Designing a nanobody against Haloarcula marismortui citE1

The target was L-malyl-CoA/beta-methylmalyl-CoA lyase (citE1) from Haloarcula marismortui: MTRLCRTFQTAPAAIPNDNSAKFLVSGLTSKGFQAPDWLVPDIEDGTAPSMKDEAVDNIIEHIPDHADDFAGDILPRVEWAYDDANARERGIEQVTRLAEAVGEELDGFVFPKVGRLDDVRDAAGVIADAERDAGLPEGTLEMAIILETAPGRSDLREICQYATDSRLSGLVFGPVDYTAELGGRTLDGERPRWDGLLEALSNETSAADIVAIGGPFDQLFHERAGVTYYNAEGYADQVAYEATIGIDGSWSLHPKQTEQANRIHMPTVEEMERDLHKIESFNEAKREGTGAVVVDGQMVDEATYKNFANTVKTVRAIDETHPAQTEAYYDDDLLARARDVELIFG

The starting nanobody, numbered sequentially rather than by an antibody scheme, was: QVQLVESGGGMVQPGGSLRLSCAASGFTFSSYEMSWVRRAPGKGPEWVSTISSSGGSTSYADSVKGRFTISRDNAKNTLYLQMNSLKPEDTALYYCARVFKTYYSGTLRYSMDVWGQGTQVTVSS

Predicted structure:
């Protein structure tokens, strides 16, 4: 049961431009490896305070035109804060308006700056009320939250346990607001890494079978003599680390970041060939009445088979949502094997 | 595939004029802001001019204001730079670049994610 979320791409839902919906529409019409698994139309920090209403209007106007052609999930980030009643009131209004107008096209909402478990329950209740008022079936709209407050961090385990039977499907790390709330400082330009928090996030979300998403990488570009160049290596290093510790997806601020994170979070050709070979060899041995077999020096039995099956399930999930990506990444023969192999256990 | 191809460079005397063109393909040209960037011999890249996706807003480096005019024809997927009153210090390899804007924490940032191969402009007597 694999929830696809290699990439969490925020896109401002309104900008100060002749075409205020430019980035929203660019995200909705993204192609190939620049198509995120989660597109997050951003009403919150990505949109100027004076443009919040226009951001909501843009989402309502443009989602119906593009949602059927967008393969991933669409989860707007609304305003919210555990300690700001005005932000919560605006967020309630934003969820209510969006669920009424385009709730059938949306997959859920992202809530920033959540507090303890009670605040998370309150946010889930806002979605539930909006579903009822819009005539949507209960549970239609999922919830993701941004873990970026001291109270939220304190309740991380309790919040993840709540997710096991609720609409909460993912936790996203917000390092900038988290650092600020703790009173942290940037010394000599060094960005805090928060590796211990990311490891805890990976552990607790895995225990709850929900997704973990790493924080943004804001060093998008290098700048020299009025010209800006993309920082490919910096982002790749962060995404690789996140993948290594079991974070399921990465935050993207740009289609180039989305492309890199989508590729890094895919099983490699080598991994897929290795695991398919082990699955295929085991299936042949099973037909011959053997319950375990040694393949390339490794015993393959029912328990280890499931590990190899996860690789195939991941590729199948990507292939179902984004066949253009899998067809570009894997050669035809390898992809056909992944599509066709029988998963006896798993 | 995304591609930008510059043309129209050449040799010209000081005070002369040139018009550069940039043909775009492989993407929705009318959705992107576009820039000209130049690289003089022995120097790093220098921003010259930017034009909005609609063509309604333009901006220029101080060194070229009043002498250069950026324009676009969205029906022809073409970007232009009219360069008048050329000076020897305008000698450079001129690149067409696609501009991509991002927001992060309320901050608008600009980058250039696709570049052409450039066209040489040489201003000498």
């Amino acid at each position: 049961m694999t929830r696809l979320c290699r990439t969490f791409q925020t896109a401002p839902a309104a900008i100060p431009n002749d075409n205020s919906a430019k980035f929203l529409v660019s995200g909705l019409t993204s192609k190939g490896f620049q198509a995120p698994d989660w597109l997050v139309p951003d009403i919150e920090d990505g949109t100027a305070p004076s443009m919040k209403d226009e951001a909501v209007d843009n989402i309502i106007e443009h989602i119906p035109d593009h949602a059927d052609d967008f393969a991933g999930d669409i989860l707007p980030r609304v305003e919210w804060a555990y300690d700001d009643a005005n932000a919560r009131e605006r967020g309630i209004e934003q969820v209510t308006r969006l669920a009424e107008a385009v709730g059938e096209e949306l997959d859920g909402f992202v809530f920033p700056k959540v507090g303890r478990l009670d605040d998370v329950r309150d946010a889930a209740g806002v979605i539930a009320d909006a579903e009822r008022d819009a005539g949507l079936p209960e549970g239609t709209l999922e919830m993701a939250i941004i873990l970026e407050t001291a109270p939220g961090r304190s309740d991380l385990r309790e919040i993840c346990q709540y997710a096991t039977d609720s609409r909460l499907s993912g936790l996203v790390f917000g390092p900038v607001d988290y650092t600020a709330e703790l009173g942290g400082r940037t010394l000599d330009g060094e960005r805090p890494r928060w590796d211990g928090l990311l490891e805890a996030l990976s552990n607790e979300t895995s225990a709850a079978d929900i997704v973990a998403i790493g924080g943004p990488f804001d060093q998008l570009f290098h700048e020299r003599a009025g010209v800006t160049y993309y920082n490919a290596e910096g982002y790749a290093d962060q995404v690789a680390y996140e993948a290594t510790i079991g974070i399921d997806g990465s935050w993207s601020l740009h289609p180039k970041q989305t492309e890199q994170a989508n590729r890094i979070h895919m099983p490699t050709v080598e991994e897929m060939e290795r695991d398919l070979h082990k699955i295929e060899s085991f299936n042949e041995a099973k037909r011959e009445g053997t319950g375990a077999v040694v393949v390339d020096g490794q015993m393959v039995d029912e328990a280890t088979y499931k590990n190899f099956a996860n690789t195939v399930k991941t590729v199948r999930a990507i292939d179902e949502t984004h066949p253009a990506q899998t067809e570009a990444y894997y050669d035809d023969d390898l992809l056909a094997r992944a599509r066709d192999v029988e998963l006896i256990f798993g | 595939q995304v591609q930008l191809v510059e043309s129209g460079g050449g040799m010209v005397q000081p005070g002369g004029s040139l018009r550069l063109s940039c043909a775009a393909s492989g993407f929705t040209f009318s959705s992107y802001e576009m820039s000209w960037v130049r690289r003089a011999p022995g120097k790093g890249p220098e921003w010259v001019s930017t034009i909005s996706s609609s063509g309604g807003s333009t901006s220029y480096a101080d060194s070229v204001k009043g002498r250069f005019t950026i324009s676009r024809d969205n029906a022809k997927n073409t970007l232009y730079l009219q360069m008048n009153s050329l000076k020897p210090e305008d000698t450079a390899l001129y690149y067409c670049a696609r501009v991509f804007k991002t927001y992060y924490s309320g901050t608008l940032r600009y980058s250039m994610d696709v570049w052409g191969q450039g066209t040489q402009v040489t201003v000498s007597s």

All structures and outcomes described here came from computation, and none was measured experimentally.

The first trial made T102→L, Y110→T and D113→W in the binder's CDR3. The starting design could not be placed reliably on the target, so the old residues had no assignable contacts. Predicted binding remained just as poor. The variant's placement was also uncertain, and the starting design stayed as the reference, the best design so far.

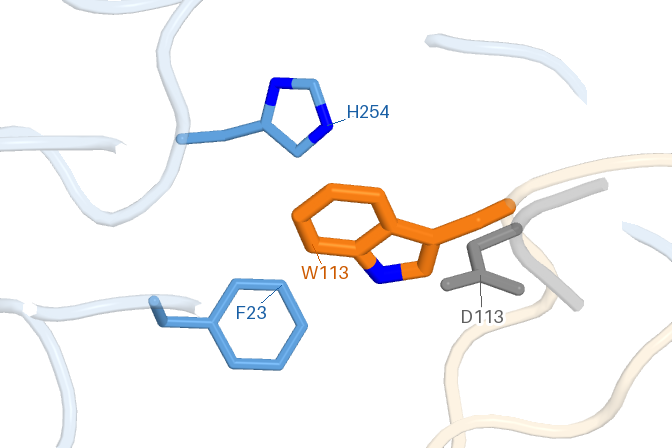
D113→W near target F23 and H254, with the old binder laid onto the new pose, the old side chain gray, the new one orange and target residues blue. Throughout, dashed lines are the polar contacts of just the one model drawn; the text counts only contacts that most of the models share.

The second trial combined S54→Y in CDR2 with F100→Q and Y104→H in CDR3, again replacing residues without known partners. This was an equally poor predicted binder, still without a dependable pose, and it was dropped.

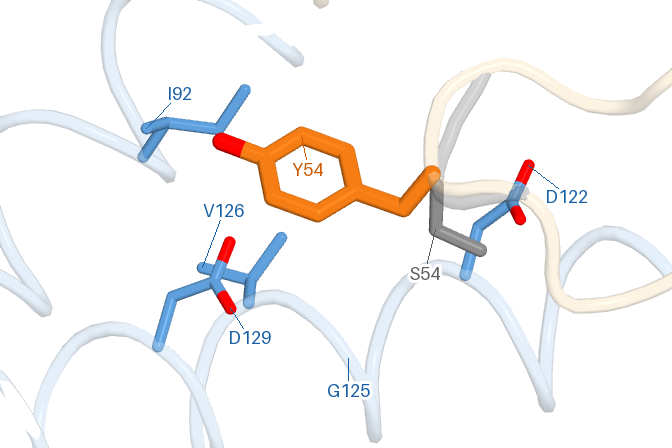
S54→Y near target I92, D122, V126 and D129, with the old binder laid onto the new pose.

The third trial introduced V99→G, S105→H and S111→G into the same unplaced CDR3. The variant was predicted to bind far better and became the reference. A pose emerged, although G99 made no consistent contact, H105 only grazed target D45, and G111 brushed target F221 and T228. The glycines may have let the loop bend so that neighboring residues reached the target, but no substitution was tested alone.

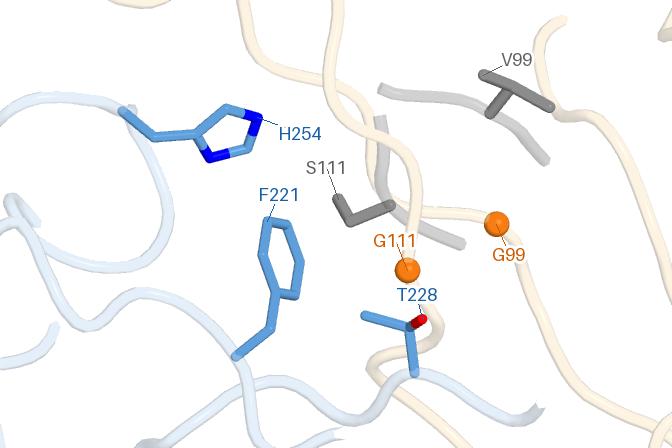
S111→G and V99→G with target F221, T228 and H254.

Next came H105→G and G106→S. The histidine had lightly touched target D45, while the glycine had no regular partner. Predicted affinity hardly moved, and the reference stood. G105 still skimmed D45, and S106 formed a main-chain hydrogen bond with that residue and packed against target A48. Binder K101 lost its backbone hydrogen bond to target H254, perhaps cancelling the gain.

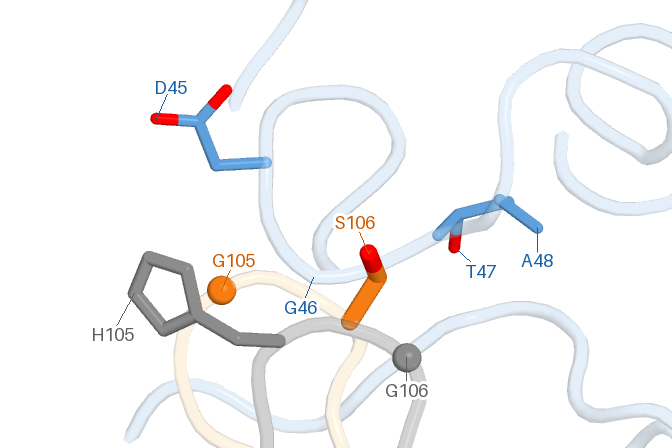
G106→S and H105→G beside target D45, G46, T47 and A48.

The fifth trial made H105→S, T107→R and R109→H. Beyond the glancing contact of H105 with target D45, only R109 had a partner, target F221. The set was computed to be roughly neutral and was not kept. Neither S105 nor R107 engaged the target, while H109 still lay against F221, suggesting that this contact did not require arginine.

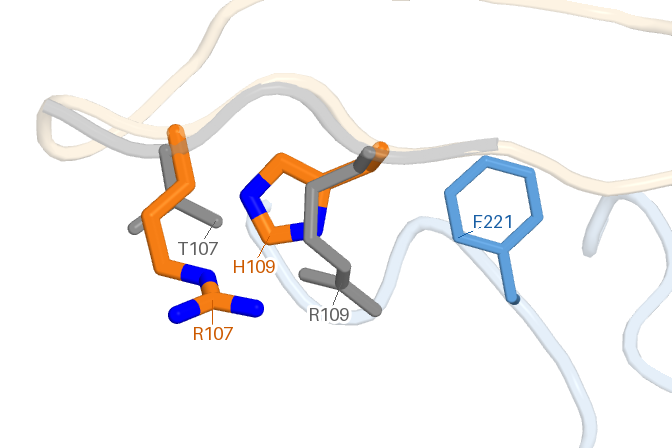
R109→H and T107→R with target F221.

The sixth trial joined K101→E and T102→Y with H105→S. K101 had its backbone hydrogen bond to target H254, T102 packed against target F221 and H254 and hydrogen-bonded to the L253 backbone, and H105 grazed D45. No real change in affinity was expected, so the reference was retained. E101 kept the backbone bond and added a salt bridge to target K22. Y102 extended its packing to target L220 but lacked the L253 bond, and S105 made no lasting contact. Gains and losses may have balanced.

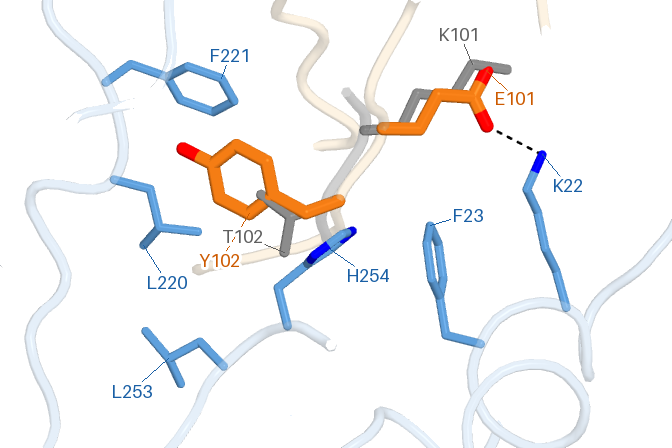
T102→Y and K101→E among target K22, L220, F221, L253 and H254.

The seventh trial paired K101→E with H105→R, replacing the lysine bonded through its backbone to target H254 and the histidine beside target D45. Together they were predicted to boost binding, and both entered the reference. E101 again paired with target K22, and R105 formed salt bridges with target D45 and D177. Binder T102 meanwhile traded its bond to L253 for packing against L220. Better charge matching was the likely reason, though the share of each substitution was unresolved.

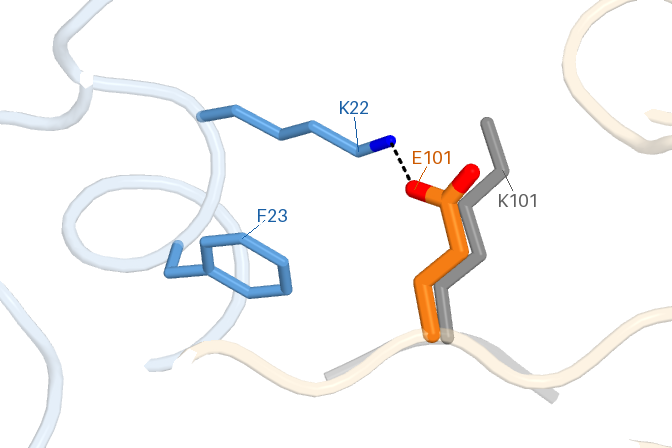
K101→E beside target K22 and F23.

In the eighth trial the substitutions were E101→S, Y103→L and R105→D. E101 and R105 had carried those salt bridges, and Y103 rested on target P12, I15, P16 and F23. The result was a poorer predicted binder and was discarded. S101 kept only the backbone bond, L103 no longer reached P16, and D105 found no partner. A few contacts gained by neighboring residues did not compensate. Lost salt bridges, reduced hydrophobic packing and an acid placed near target acids could all have contributed.

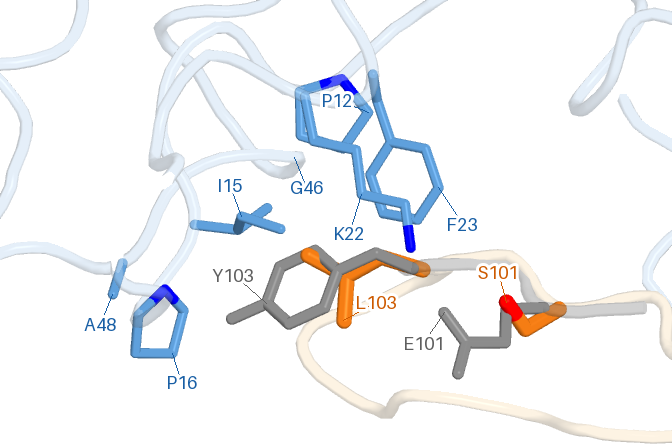
Y103→L and E101→S with target P12, I15, P16, K22 and F23.

The ninth trial made Y104→R and R105→S. The tyrosine had lain against target D218 and L253, and the arginine had bridged to D45 and D177. This pair was expected to reduce affinity, leaving the reference in place. R104 kept the L253 contact and formed a salt bridge with D218, whereas S105 was disengaged. The new bridge apparently could not make up for losing the aromatic ring, the bridges at position 105, or both.

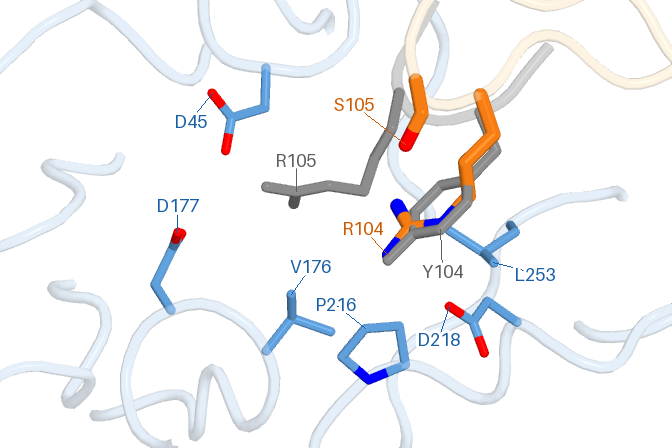
Y104→R and R105→S with target D45, D177, D218 and L253.

The tenth trial combined T102→L, R105→S and T107→K. T102 had packed against target L220 and H254, R105 held its salt bridges, and T107 had no stable contact. The combination was computed to be favorable and became the reference. L102 touched the same residues as the threonine, while S105 and K107 made no persistent contact, so the contacts alone did not explain the gain. Leucine may have fitted that partly hydrophobic surface more snugly. The bridges from position 105 were evidently dispensable in this setting.

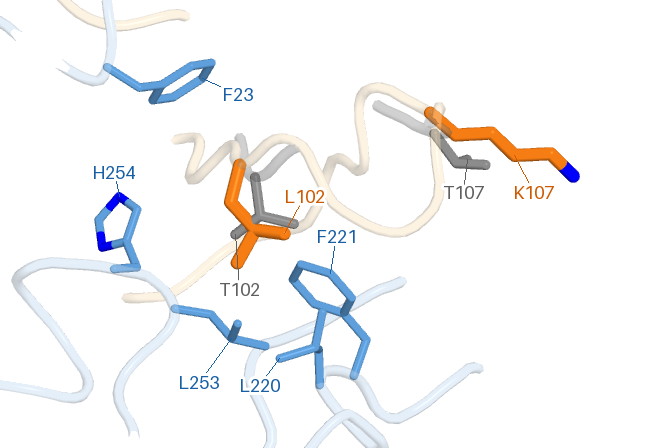
T102→L and T107→K with target F23, L220, F221, L253 and H254.

L102→V and Y104→W followed, at residues that had contacted target L220 and H254, and D218 and L253, respectively. The variant was predicted to bind about as well as the reference and was not adopted. V102 preserved the leucine's partners. W104 added packing against target P216 and a hydrogen bond to D218, and binder framework W47 reached target V227. Either these additions were worth little or the smaller valine offset them.

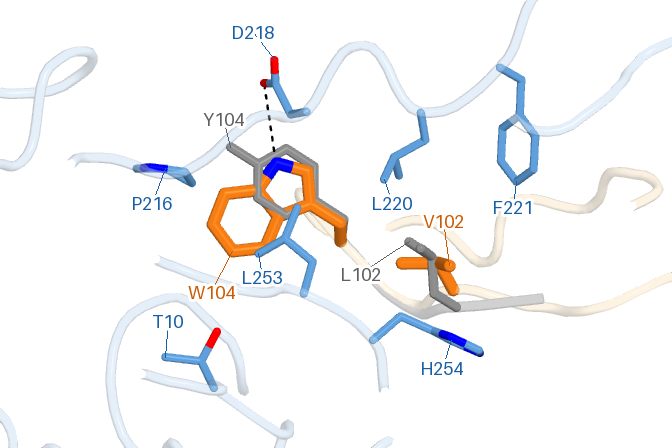
Y104→W and L102→V with target P216, D218, L220, L253 and H254.

The twelfth trial made F100→W and E101→K. F100 had nestled among target F221, Y230, H254 and K256, while E101 linked to K22 and H254. Computed binding was essentially level, and the reference was kept. The pose shifted, however, with W100 now against target F23, L220, F221 and H254, and K101 just brushing F23. Binder L102 lost its packing, but Q1 hydrogen-bonded to target K31, S31 bonded to target N19 and K22, and R98 moved away from the like charge of target K256. One set of interactions seemed to have replaced another of similar value.

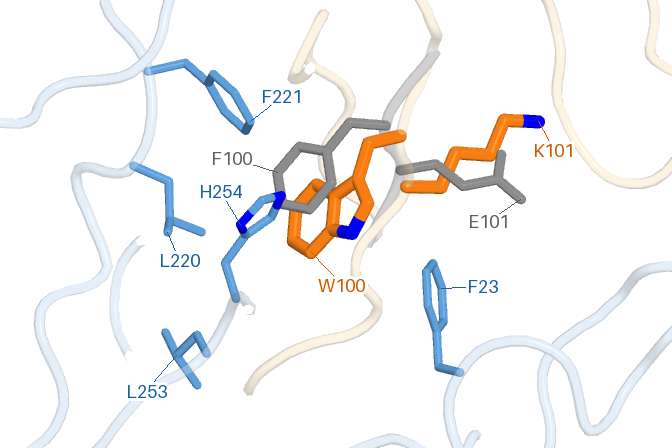
F100→W and E101→K with target F23, L220, F221 and H254, the old binder laid onto the new pose.

The thirteenth trial brought together G99→D, E101→K and L102→V. G99 had no steady partner, E101 engaged target K22 and H254, and L102 sat against L220 and H254. Again predicted affinity was about the same, and nothing was carried forward. D99 stayed disengaged, V102 retained the packing, and K101 merely skimmed target F23 and H254. This suggested that the salt bridge to K22 was not essential.

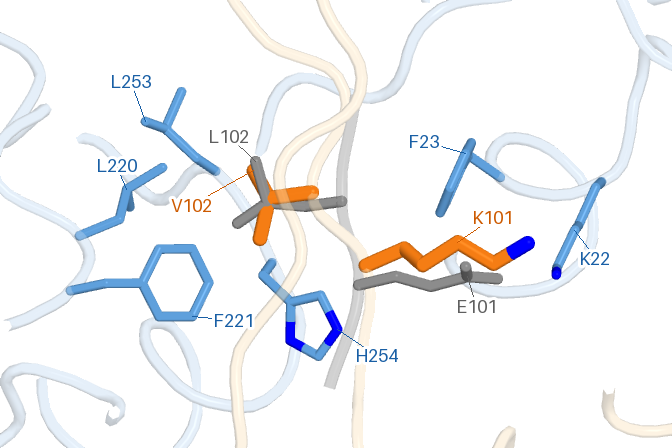
L102→V and E101→K with target K22, F23, L220 and H254.

The fourteenth trial made the single substitution L102→W, at the leucine lying against target L220 and H254. It was predicted to diminish binding sharply and was rejected. W102 kept both partners and added target F221, but binder R109 lost its contact with F221, and M112 lost its main-chain hydrogen bond to target Y230. The indole probably crowded the site and displaced the far side of the loop. Tyrosine had been tolerated here in an earlier combination, so the trouble was more likely tryptophan's size or shape than aromaticity.

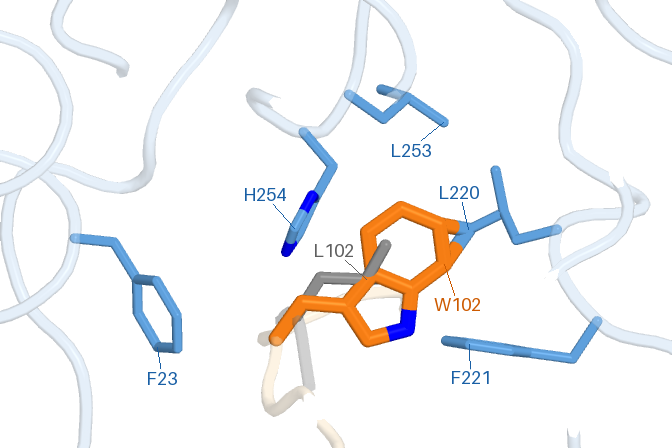
L102→W among target F23, L220, F221, L253 and H254.

The best design overall was that of the tenth trial, carrying V99→G, K101→E, T102→L, T107→K and S111→G, with position 105 back at its original serine. It was a far better predicted binder than the start, with an interface modelled at moderate confidence. Its sequence was: QVQLVESGGGMVQPGGSLRLSCAASGFTFSSYEMSWVRRAPGKGPEWVSTISSSGGSTSYADSVKGRFTISRDNAKNTLYLQMNSLKPEDTALYYCARGFELYYSGKLRYGMDVWGQGTQVTVSS

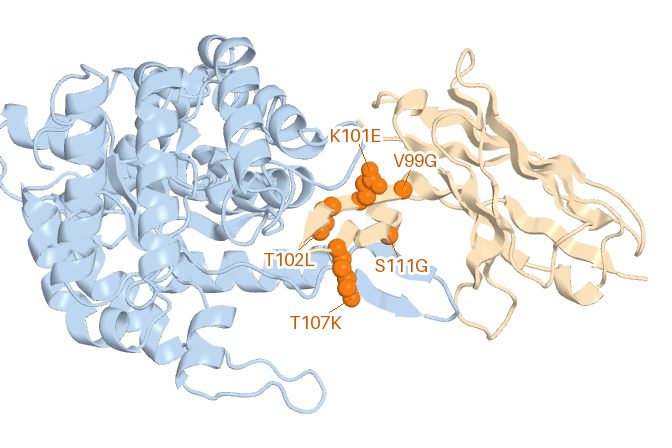
The final complex, with the target pale blue, the binder pale orange and side chains that differ from the start as orange spheres.

The predictions favored a binder that met this target mainly through hydrophobic and aromatic CDR3 side chains. These were F100 against target F221, Y230, H254 and K256, leucine or perhaps valine at 102 against L220 and H254, Y103 on P12, I15, P16 and F23, and tyrosine or perhaps tryptophan at 104 against D218 and L253. Binder L108 and R109 added packing on target F23 and F221, respectively, and the M112 backbone paired with the target strand at T228 and Y230. From the framework, P45 touched target R224 and V227, and W115 touched Y229.

The favored designs also had glycines at 99 and 111, which accompanied the large predicted gain. Glutamate at 101 and arginine at 105 suited nearby target charges, but each appeared replaceable. The predictions argued most clearly against tryptophan at 102, and more tentatively against losing the ring at 103 or 104, since those losses came with other substitutions.